The target is a DUF1090 domain-containing protein from Novacetimonas cocois, and the sequence used here may cover only one domain of it. Its binding site is largely helical, with contributions from a connecting loop and the C-terminal tail, and mixes aromatic, aliphatic and charged side chains.

Target sequence: MKIRAPFFCLAYLTITCSAIARAEDRFPDDVAVFVHDADICRYLSGEWDSSLPERRKDALTKEIGKKCGDIYERQKRIEEKYSKNQDVMMKLKSYDF

The binder is a nanobody, starting from this sequence: QVQLVESGGGLVQPGGSLRLSCAASRSIFGILFMGWYRQAPGKERESVASHLLGGATNYADSVKGRFTISRDNAKNTVYLQMNSLKPEDTAVYYCTTYNLKTREQSWGQGTQVTVSS

Predicted starting complex, target first:
């Protein structure tokens, strides 16, 4: 039997615990890639502050632009493709792009 | 560039609540940063609350747990819910946005909030 989900809780016994699959691990591959990138975009954007020194602000804005510049358009394409998949749609709506 | 209009300021007693609104003249999709700053007489302008691309929020320590930033994309509006107001919250409150694609920062003209007995 092939077990693809990671196991995380406990390994302090000789018997491995079942991994609890992460939500993105259960999605189609293209949705999982989007969720990964969306989480990165949310993380990077959370580092941005208008009061940062200009050099830091510019560098971070460039990185966010490179990673996230099309994130809203990607979200709409995934939503259109999976519009009948309620689990996917609920996950995508959790992002406020 | 985006035009920003703040509203909802006014006079309120300590412990009261106000909700500020910031209406944008264009869509607020793809905005990297939307935030509220305030400036009290004789003090420097300071960050109060911010909402960033993807939903992250940040708050000044002095307002954590009392203020909540939110947005309504259908109305192109960002809000600041201010609860448990204190006299030290008295200031002109400014809305600002930073657009990721255009790299423009825009500011509103400000709305006065006064907290006094």
């Amino acid at each position: 039997m092939k077990i693809r989900a990671p196991f995380f809780c406990l390994a302090y016994l000789t018997i491995t615990c079942s991994a609890i699959a992460r939500a993105e691990d259960r999605f189609p591959d293209d949705v999982a890639v989007f969720v990964h990138d969306a989480d990165i975009c949310r993380y990077l954007s959370g580092e941005w502050d208008s009061s940062l020194p200009e050099r830091r602000k510019d560098a971070l804005t460039k990185e966010i632009g490179k990673k996230c510049g099309d994130i809203y358009e990607r979200q709409k394409r995934i939503e259109e493709k999976y519009s009948k998949n309620q689990d996917v749609m609920m996950k995508l709506k959790s992002y406020d792009f | 560039q985006v035009q920003l209009v703040e509203s909802g300021g006014g006079l309120v007693q300590p412990g009261g609540s106000l909700r500020l609104s910031c209406a944008a003249s264009r869509s607020i999709f793809g905005i990297l940063f939307m935030g509220w700053y305030r400036q009290a007489p004789g003090k420097e302008r300071e960050s109060v609350a911010s909402h960033l691309l993807g939903g992250a929020t940040n708050y000044a320590d002095s307002v954590k747990g009392r203020f909540t930033i939110s947005r309504d994309n259908a109305k192109n509006t960002v809000y600041l819910q201010m609860n448990s107001l204190k006299p030290e919250d008295t200031a002109v409150y400014y809305c600002t946005t930073y657009n990721l694609k255009t790299r423009e920062q825009s500011w509103g003209q400000g709305t006065q909030v006064t907290v006094s007995s």

None of these binders has been made or assayed, and all structures and binding effects are predictions. Numbering runs sequentially along each chain and follows no antibody scheme. Every change is in the binder, and each mutant is built on and compared with the template, the best design up to that point.

At the start, the binder's CDR1 residues L32 and F33 lie against target W48, and F29 meets target Y72. CDR2 reaches target S45, W48, D96 and F97, while CDR3 covers target W48, T61, I64 and G65. From the binder's framework, Y37 hydrogen-bonds to target S50 and R71 forms a salt bridge with target D96.

The L53V+Y98F mutant may well bind less tightly than the template, according to the prediction. In the template, L53 of CDR2 rests on target F97, and Y98 of CDR3 lies against target W48 and T61. Valine shortens the first side chain and phenylalanine removes the hydroxyl from the second. The mutant has no reliable modelled position on the target, and the loss cannot be assigned to either change.

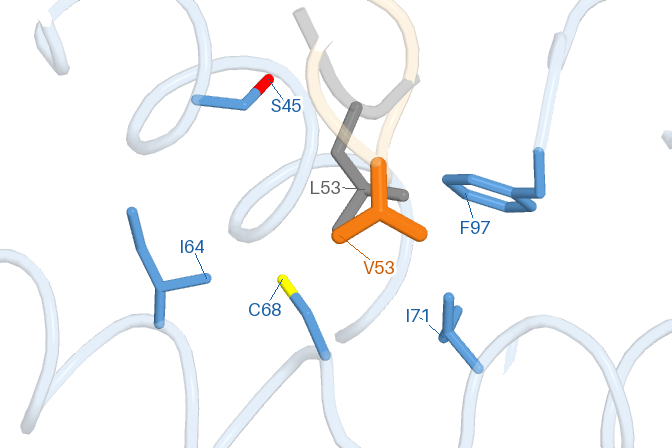
L53V near target S45, I64, C68, I71 and F97, with the old side chain gray, the new one orange and target residues blue. The close-ups each come from a single predicted structure, whose polar contacts are dashed; only those that persist from model to model count as bonds in the text.

G30K+G54M renders the binder a far more potent ligand in the computation, and the mutant becomes the template. In CDR1, G30 has no lasting contact, whereas K30 lies against target Y72. In CDR2, G54 offers only a backbone hydrogen bond to target D96, whereas M54 nestles among target A38, R42, I71, Y72 and Y95 and makes a backbone hydrogen bond to Y72.

The binder also shifts. Its L53 leaves target F97 for C41, S45 and C68, its H51 loses a hydrogen bond to target D96, and its L52 leaves target W48. Filling a largely nonpolar recess with a flexible methionine is a plausible source of the gain, although the two changes arrive together and neither can take sole credit.

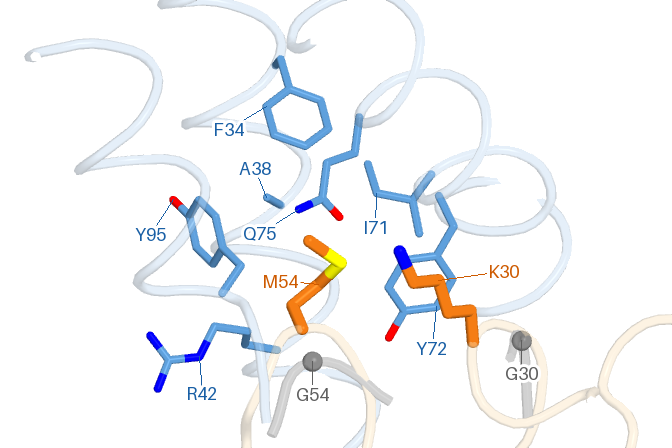
G54M and G30K with target F34, A38, R42, I71, Y72, Q75 and Y95.

Following A56P, the complex is predicted to be far less stable. A56 in CDR2 only grazes target R42 and F97, and the proline mutant finds no dependable placement. Such light contacts hardly explain so large a loss. Proline removes the backbone NH and restricts the chain, so it may distort the loop that presents L53 and M54.

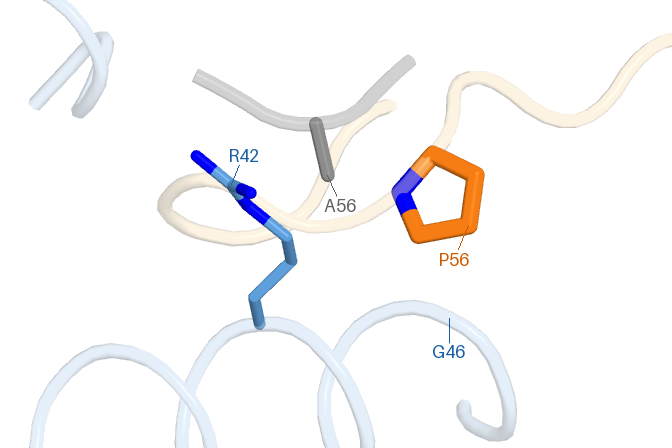
A56P beside target R42 and G46.

The K30R+G55P mutant is expected to bind far less tightly than the template. Binder K30 lies on target Y72, and binder G55 forms a main-chain hydrogen bond with target Y95; after the changes, no trustworthy arrangement of the complex emerges. Arginine keeps the positive charge, while proline replaces the most flexible residue with the most constrained. The proline is thus the likelier cause, but the pair does not prove it.

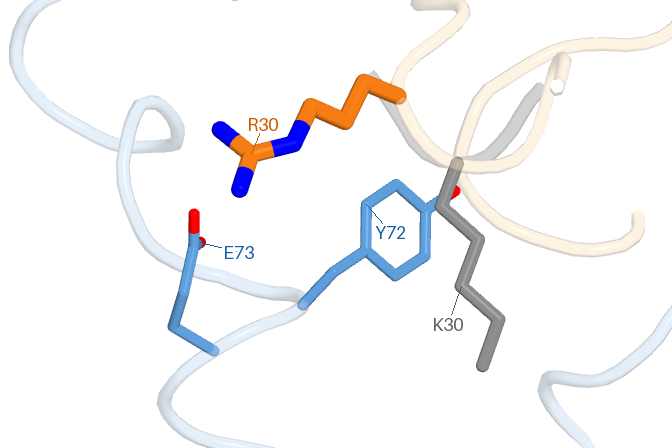
K30R beside target Y72 and E73, with the mutant laid onto the earlier design's pose.

Y98L renders the binder less potent in the model. The CDR3 tyrosine spans target W48 and T61, while leucine retains only W48. Nonpolar character alone appears insufficient here: the longer, flat ring probably covers surface that a branched aliphatic chain cannot reach.

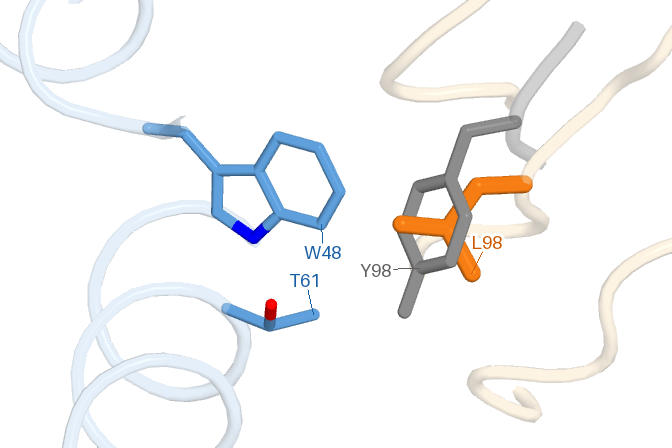
Y98L with target W48 and T61.

Following L53R, the computed complex is far less stable. Binder L53 sits among target C41, S45, C68 and Y72, with a backbone hydrogen bond to S45. The arginine mutant cannot be placed with confidence. A long, charged side chain is probably a poor fit for this mostly nonpolar patch, where it would shed water without gaining an acidic partner.

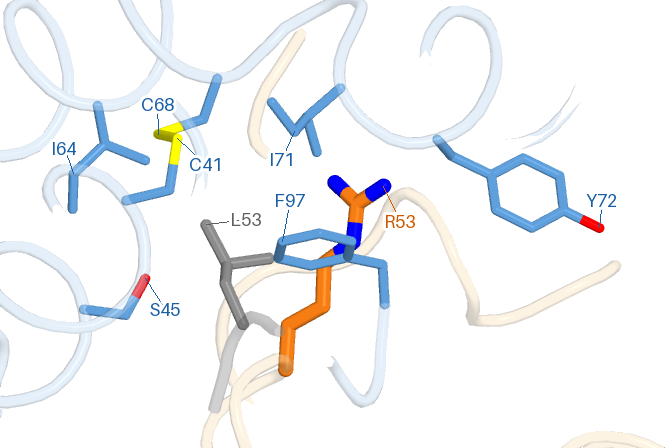
L53R among target C41, S45, I64, C68, I71, Y72 and F97.

Taken alone, L52R may well tighten binding, as modelled, and it is carried forward in the template. The CDR2 leucine simply touches target S45. Arginine keeps that contact and adds hydrogen bonds to the backbone of target S45 and W48. Where a helix gives way to a loop, carbonyl oxygens are often left available, and a guanidinium group is well suited to bridge them. The same substitution thus has opposite predicted effects at adjacent binder positions.

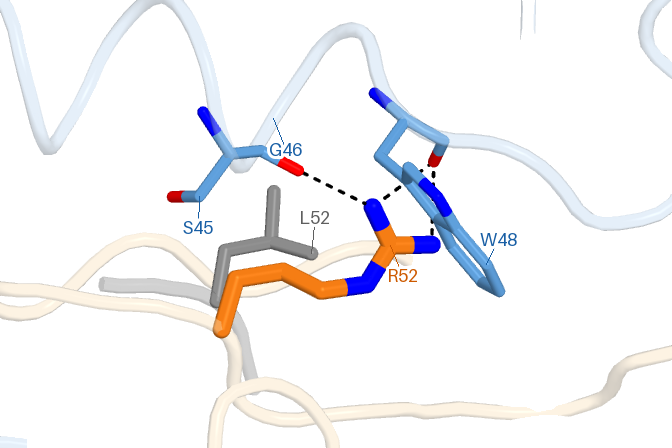
L52R with target S45, G46 and W48.

H51D lowers the binder's predicted potency. Histidine and aspartate at this CDR2 position both touch target F97, so the contacts do not explain the difference. A carboxylate may simply be a poorer neighbour than an imidazole for an aromatic ring.

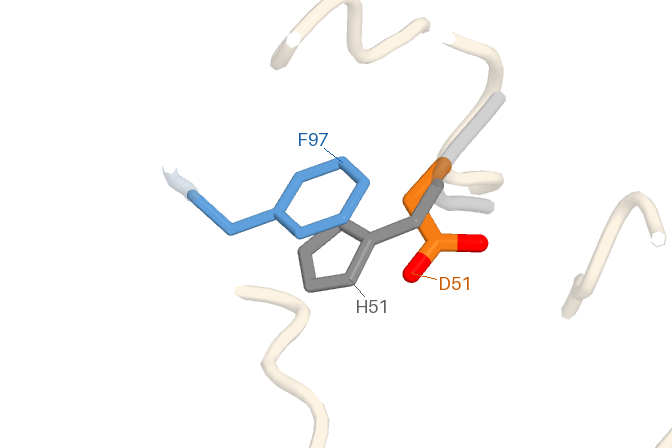
H51D next to target F97.

Following M54D, the complex is expected to be far less stable. The binder's methionine occupies the recess lined by target A38, R42, I71, Y72 and Y95, and with aspartate no credible bound position is found. Although target R42 offers a positive charge, it does not rescue the mutant. The recess seems to need nonpolar bulk, which a short, strongly hydrated side chain cannot supply.

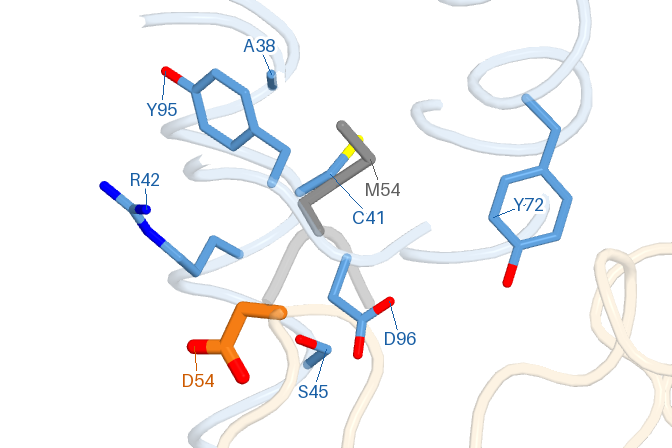
M54D with target A38, C41, R42, S45, Y72, Y95 and D96.

The R52W mutant is predicted to bind far less tightly than the template. Tryptophan lies against target S45 and W48 but makes none of arginine's hydrogen bonds to their backbone. Elsewhere, binder Y37 loses its hydrogen bond to target S50, and binder N58 loses one to the backbone of target G46. Added surface apparently cannot replace the polar network, and the rigid ring may also disturb its surroundings.

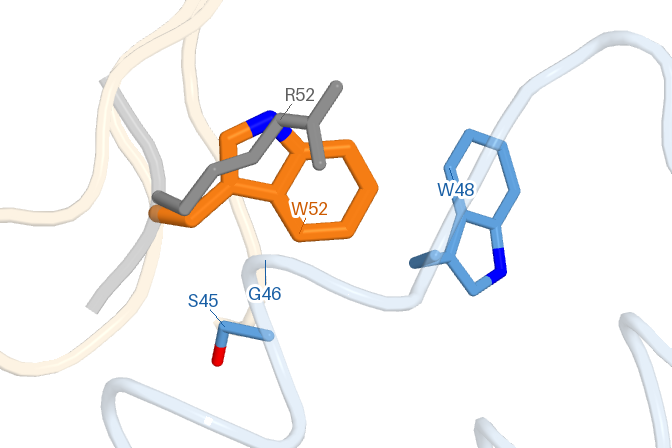
R52W with target S45, G46 and W48.

Y98S+K101P renders the binder far less potent in the prediction. Within CDR3, Y98 rests on target W48, but serine holds no stable contact. K101 has no lasting partner, and its proline replacement only brushes target T61 and G65. The hydrogen bond from binder Y37 to target S50 also disappears. Loss of the ring agrees with the Y98L result, though the proline may contribute by reshaping the loop.

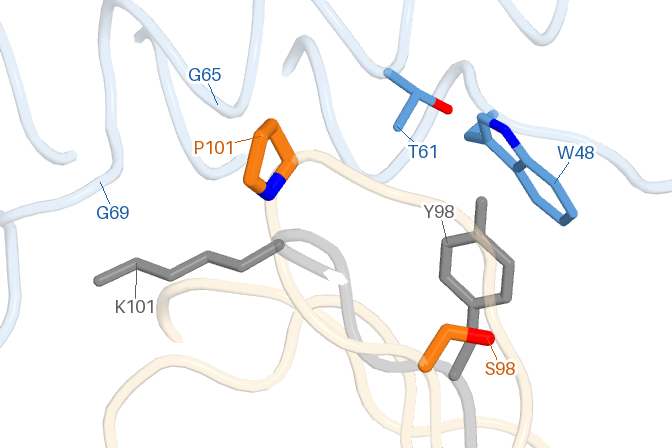
Y98S and K101P with target W48, T61, G65 and G69.

Following Q105E, the modelled complex is more stable, and this mutant becomes the template. The CDR3 glutamine has no persistent contact, whereas glutamate forms a salt bridge with target K57 and a hydrogen bond with target S50. Binder Y37 trades its earlier hydrogen bond to S50 for close contact with target D49 and S50, and binder R52 gains a hydrogen bond to the backbone of target G46. Since glutamine and glutamate are nearly the same size, the gain probably comes from placing a complementary charge.

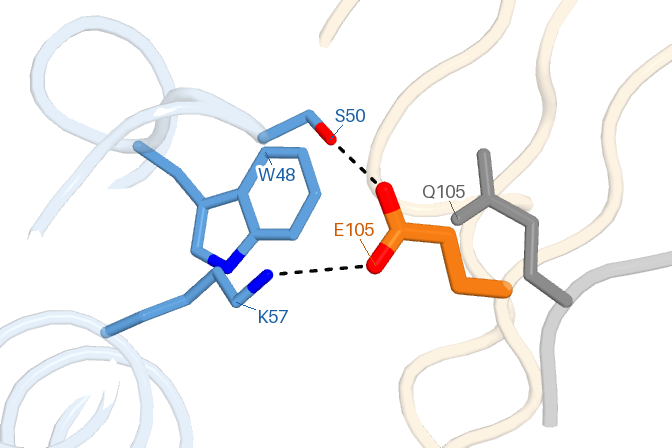
Q105E with target W48, S50 and K57.

Taken alone, G55I is expected to weaken binding greatly. The CDR2 glycine's main-chain hydrogen bond with target Y95 gives way to isoleucine contacts with target R42, S45 and G46. Binder K30 leaves target Y72 for the backbone of G69, binder L32 loses target S45, and binder Y37 loses a hydrogen bond that it makes to target D49 in the template. Binder R52 and M54 gain contacts with target W48 and C41 respectively, without making up the loss. The side chain seems to be accommodated only by unsettling the wider interface.

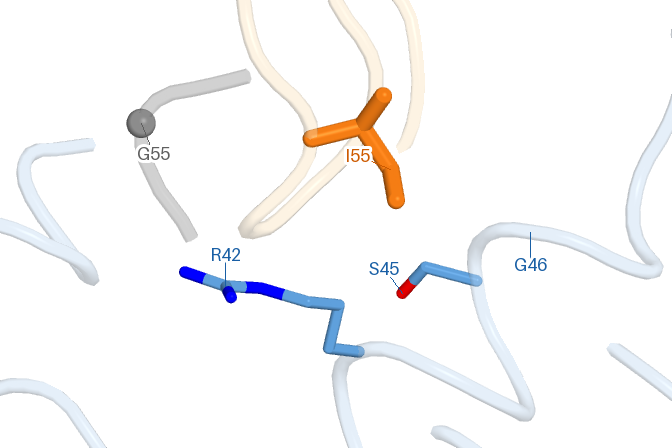
G55I with target R42, S45 and G46, the old binder laid onto the new pose.

G55L makes the binder far less potent, as computed. Leucine meets target R42 and S45 in place of the bond to target Y95, and binder K30, L32 and Y37 are affected as they are with isoleucine. New contacts of binder F29 with target E73 and binder M34 with target F97 do not compensate. Branching next to the backbone is therefore unlikely to be the whole problem. Together with the proline-containing mutant, these results suggest that the loop needs glycine's small size or conformational freedom.

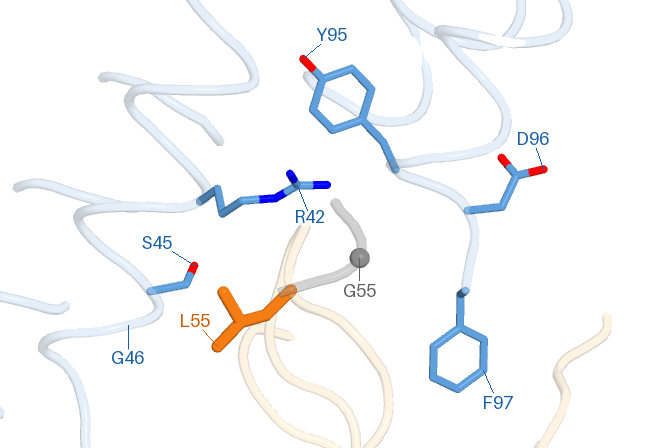
G55L with target R42, S45, G46, Y95, D96 and F97.

Following R52D, the predicted complex is far less stable. Binder R52 hydrogen-bonds to the backbone of target S45, G46 and W48, and the aspartate mutant has no well-defined placement. Aspartate is too short to stand in for arginine, cannot normally donate hydrogen bonds through its side chain, and may be repelled by the nearby target E47 and D49. Of the residues tried here, only arginine combines long reach with several donors.

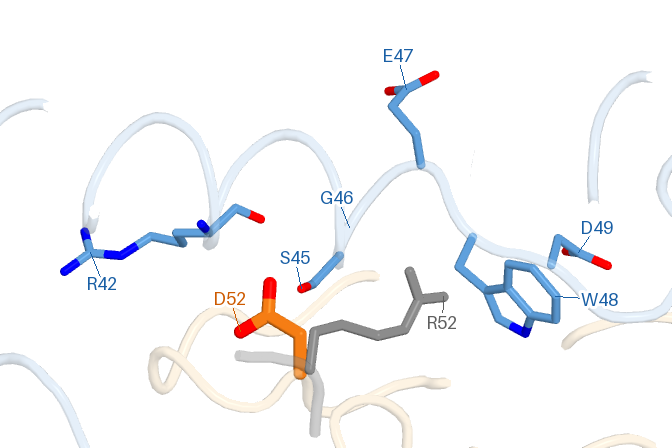
R52D with target R42, S45, G46, E47, W48 and D49.

The A56W mutant is modelled as binding far less tightly than the template. The CDR2 alanine rests against target R42; tryptophan extends that contact to target S45 and G46 and hydrogen-bonds to the R42 backbone. However, the binder shifts. Its F29, R52 and M54 pick up target E73, W48 and C41, while its K30, L32 and Y37 lose the same interactions as in the G55I and G55L mutants. Bulk at this part of the loop appears to gain local contact at the cost of the overall fit.

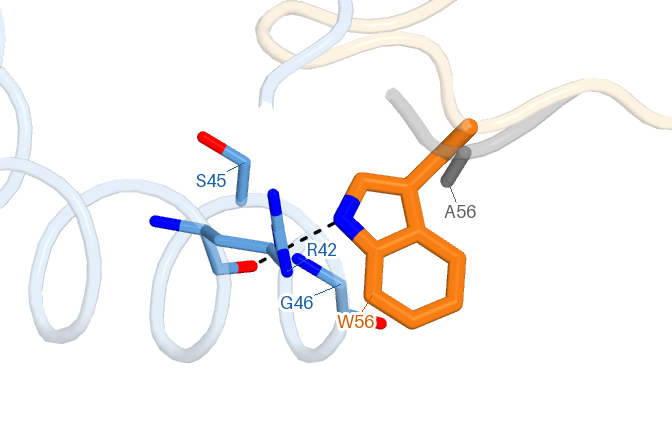
A56W with target R42, S45 and G46, the old binder laid onto the new pose.

The best design overall is G30K+G54M+L52R+Q105E, which is predicted to bind far better than the starting nanobody and has a confidently modelled interface. In it, binder K30 also forms a salt bridge with target E73.

Final sequence: QVQLVESGGGLVQPGGSLRLSCAASRSIFKILFMGWYRQAPGKERESVASHRLMGATNYADSVKGRFTISRDNAKNTVYLQMNSLKPEDTAVYYCTTYNLKTREESWGQGTQVTVSS

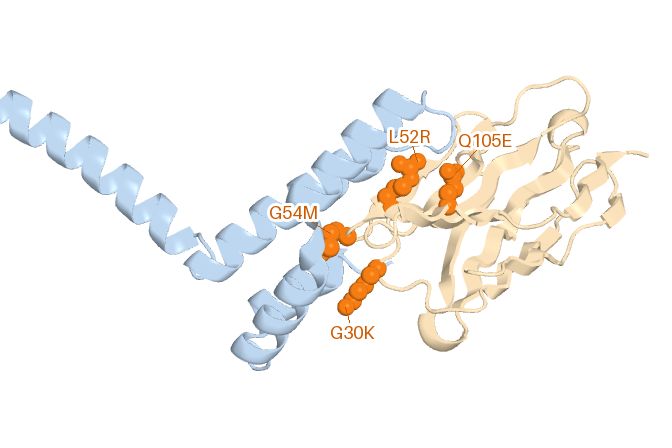
The final complex, with the target pale blue, the binder pale orange and the side chains that differ from the start as orange spheres.

The predictions favor a binder whose CDR2 supplies a nonpolar core: leucine at 53 against target C41, C68 and Y72, and methionine at 54 among target A38, I71, Y72 and Y95. Beside this core they favor arginine at 52 to hydrogen-bond with the target backbone at S45, G46 and W48, and histidine over aspartate at 51. Target W48 is covered by binder L32, F33 and Y98, with tyrosine preferred at 98. At the edges, glutamate at 105 pairs with target K57, and lysine at 30 suits target Y72 and E73, although its separate contribution is untested.

The predictions disfavor charged residues at binder positions 53 and 54, tryptophan or aspartate at 52, and a smaller side chain at 98. They also favor keeping glycine at 55 and alanine at 56, where proline or bulky side chains accompany large losses even when new contacts form.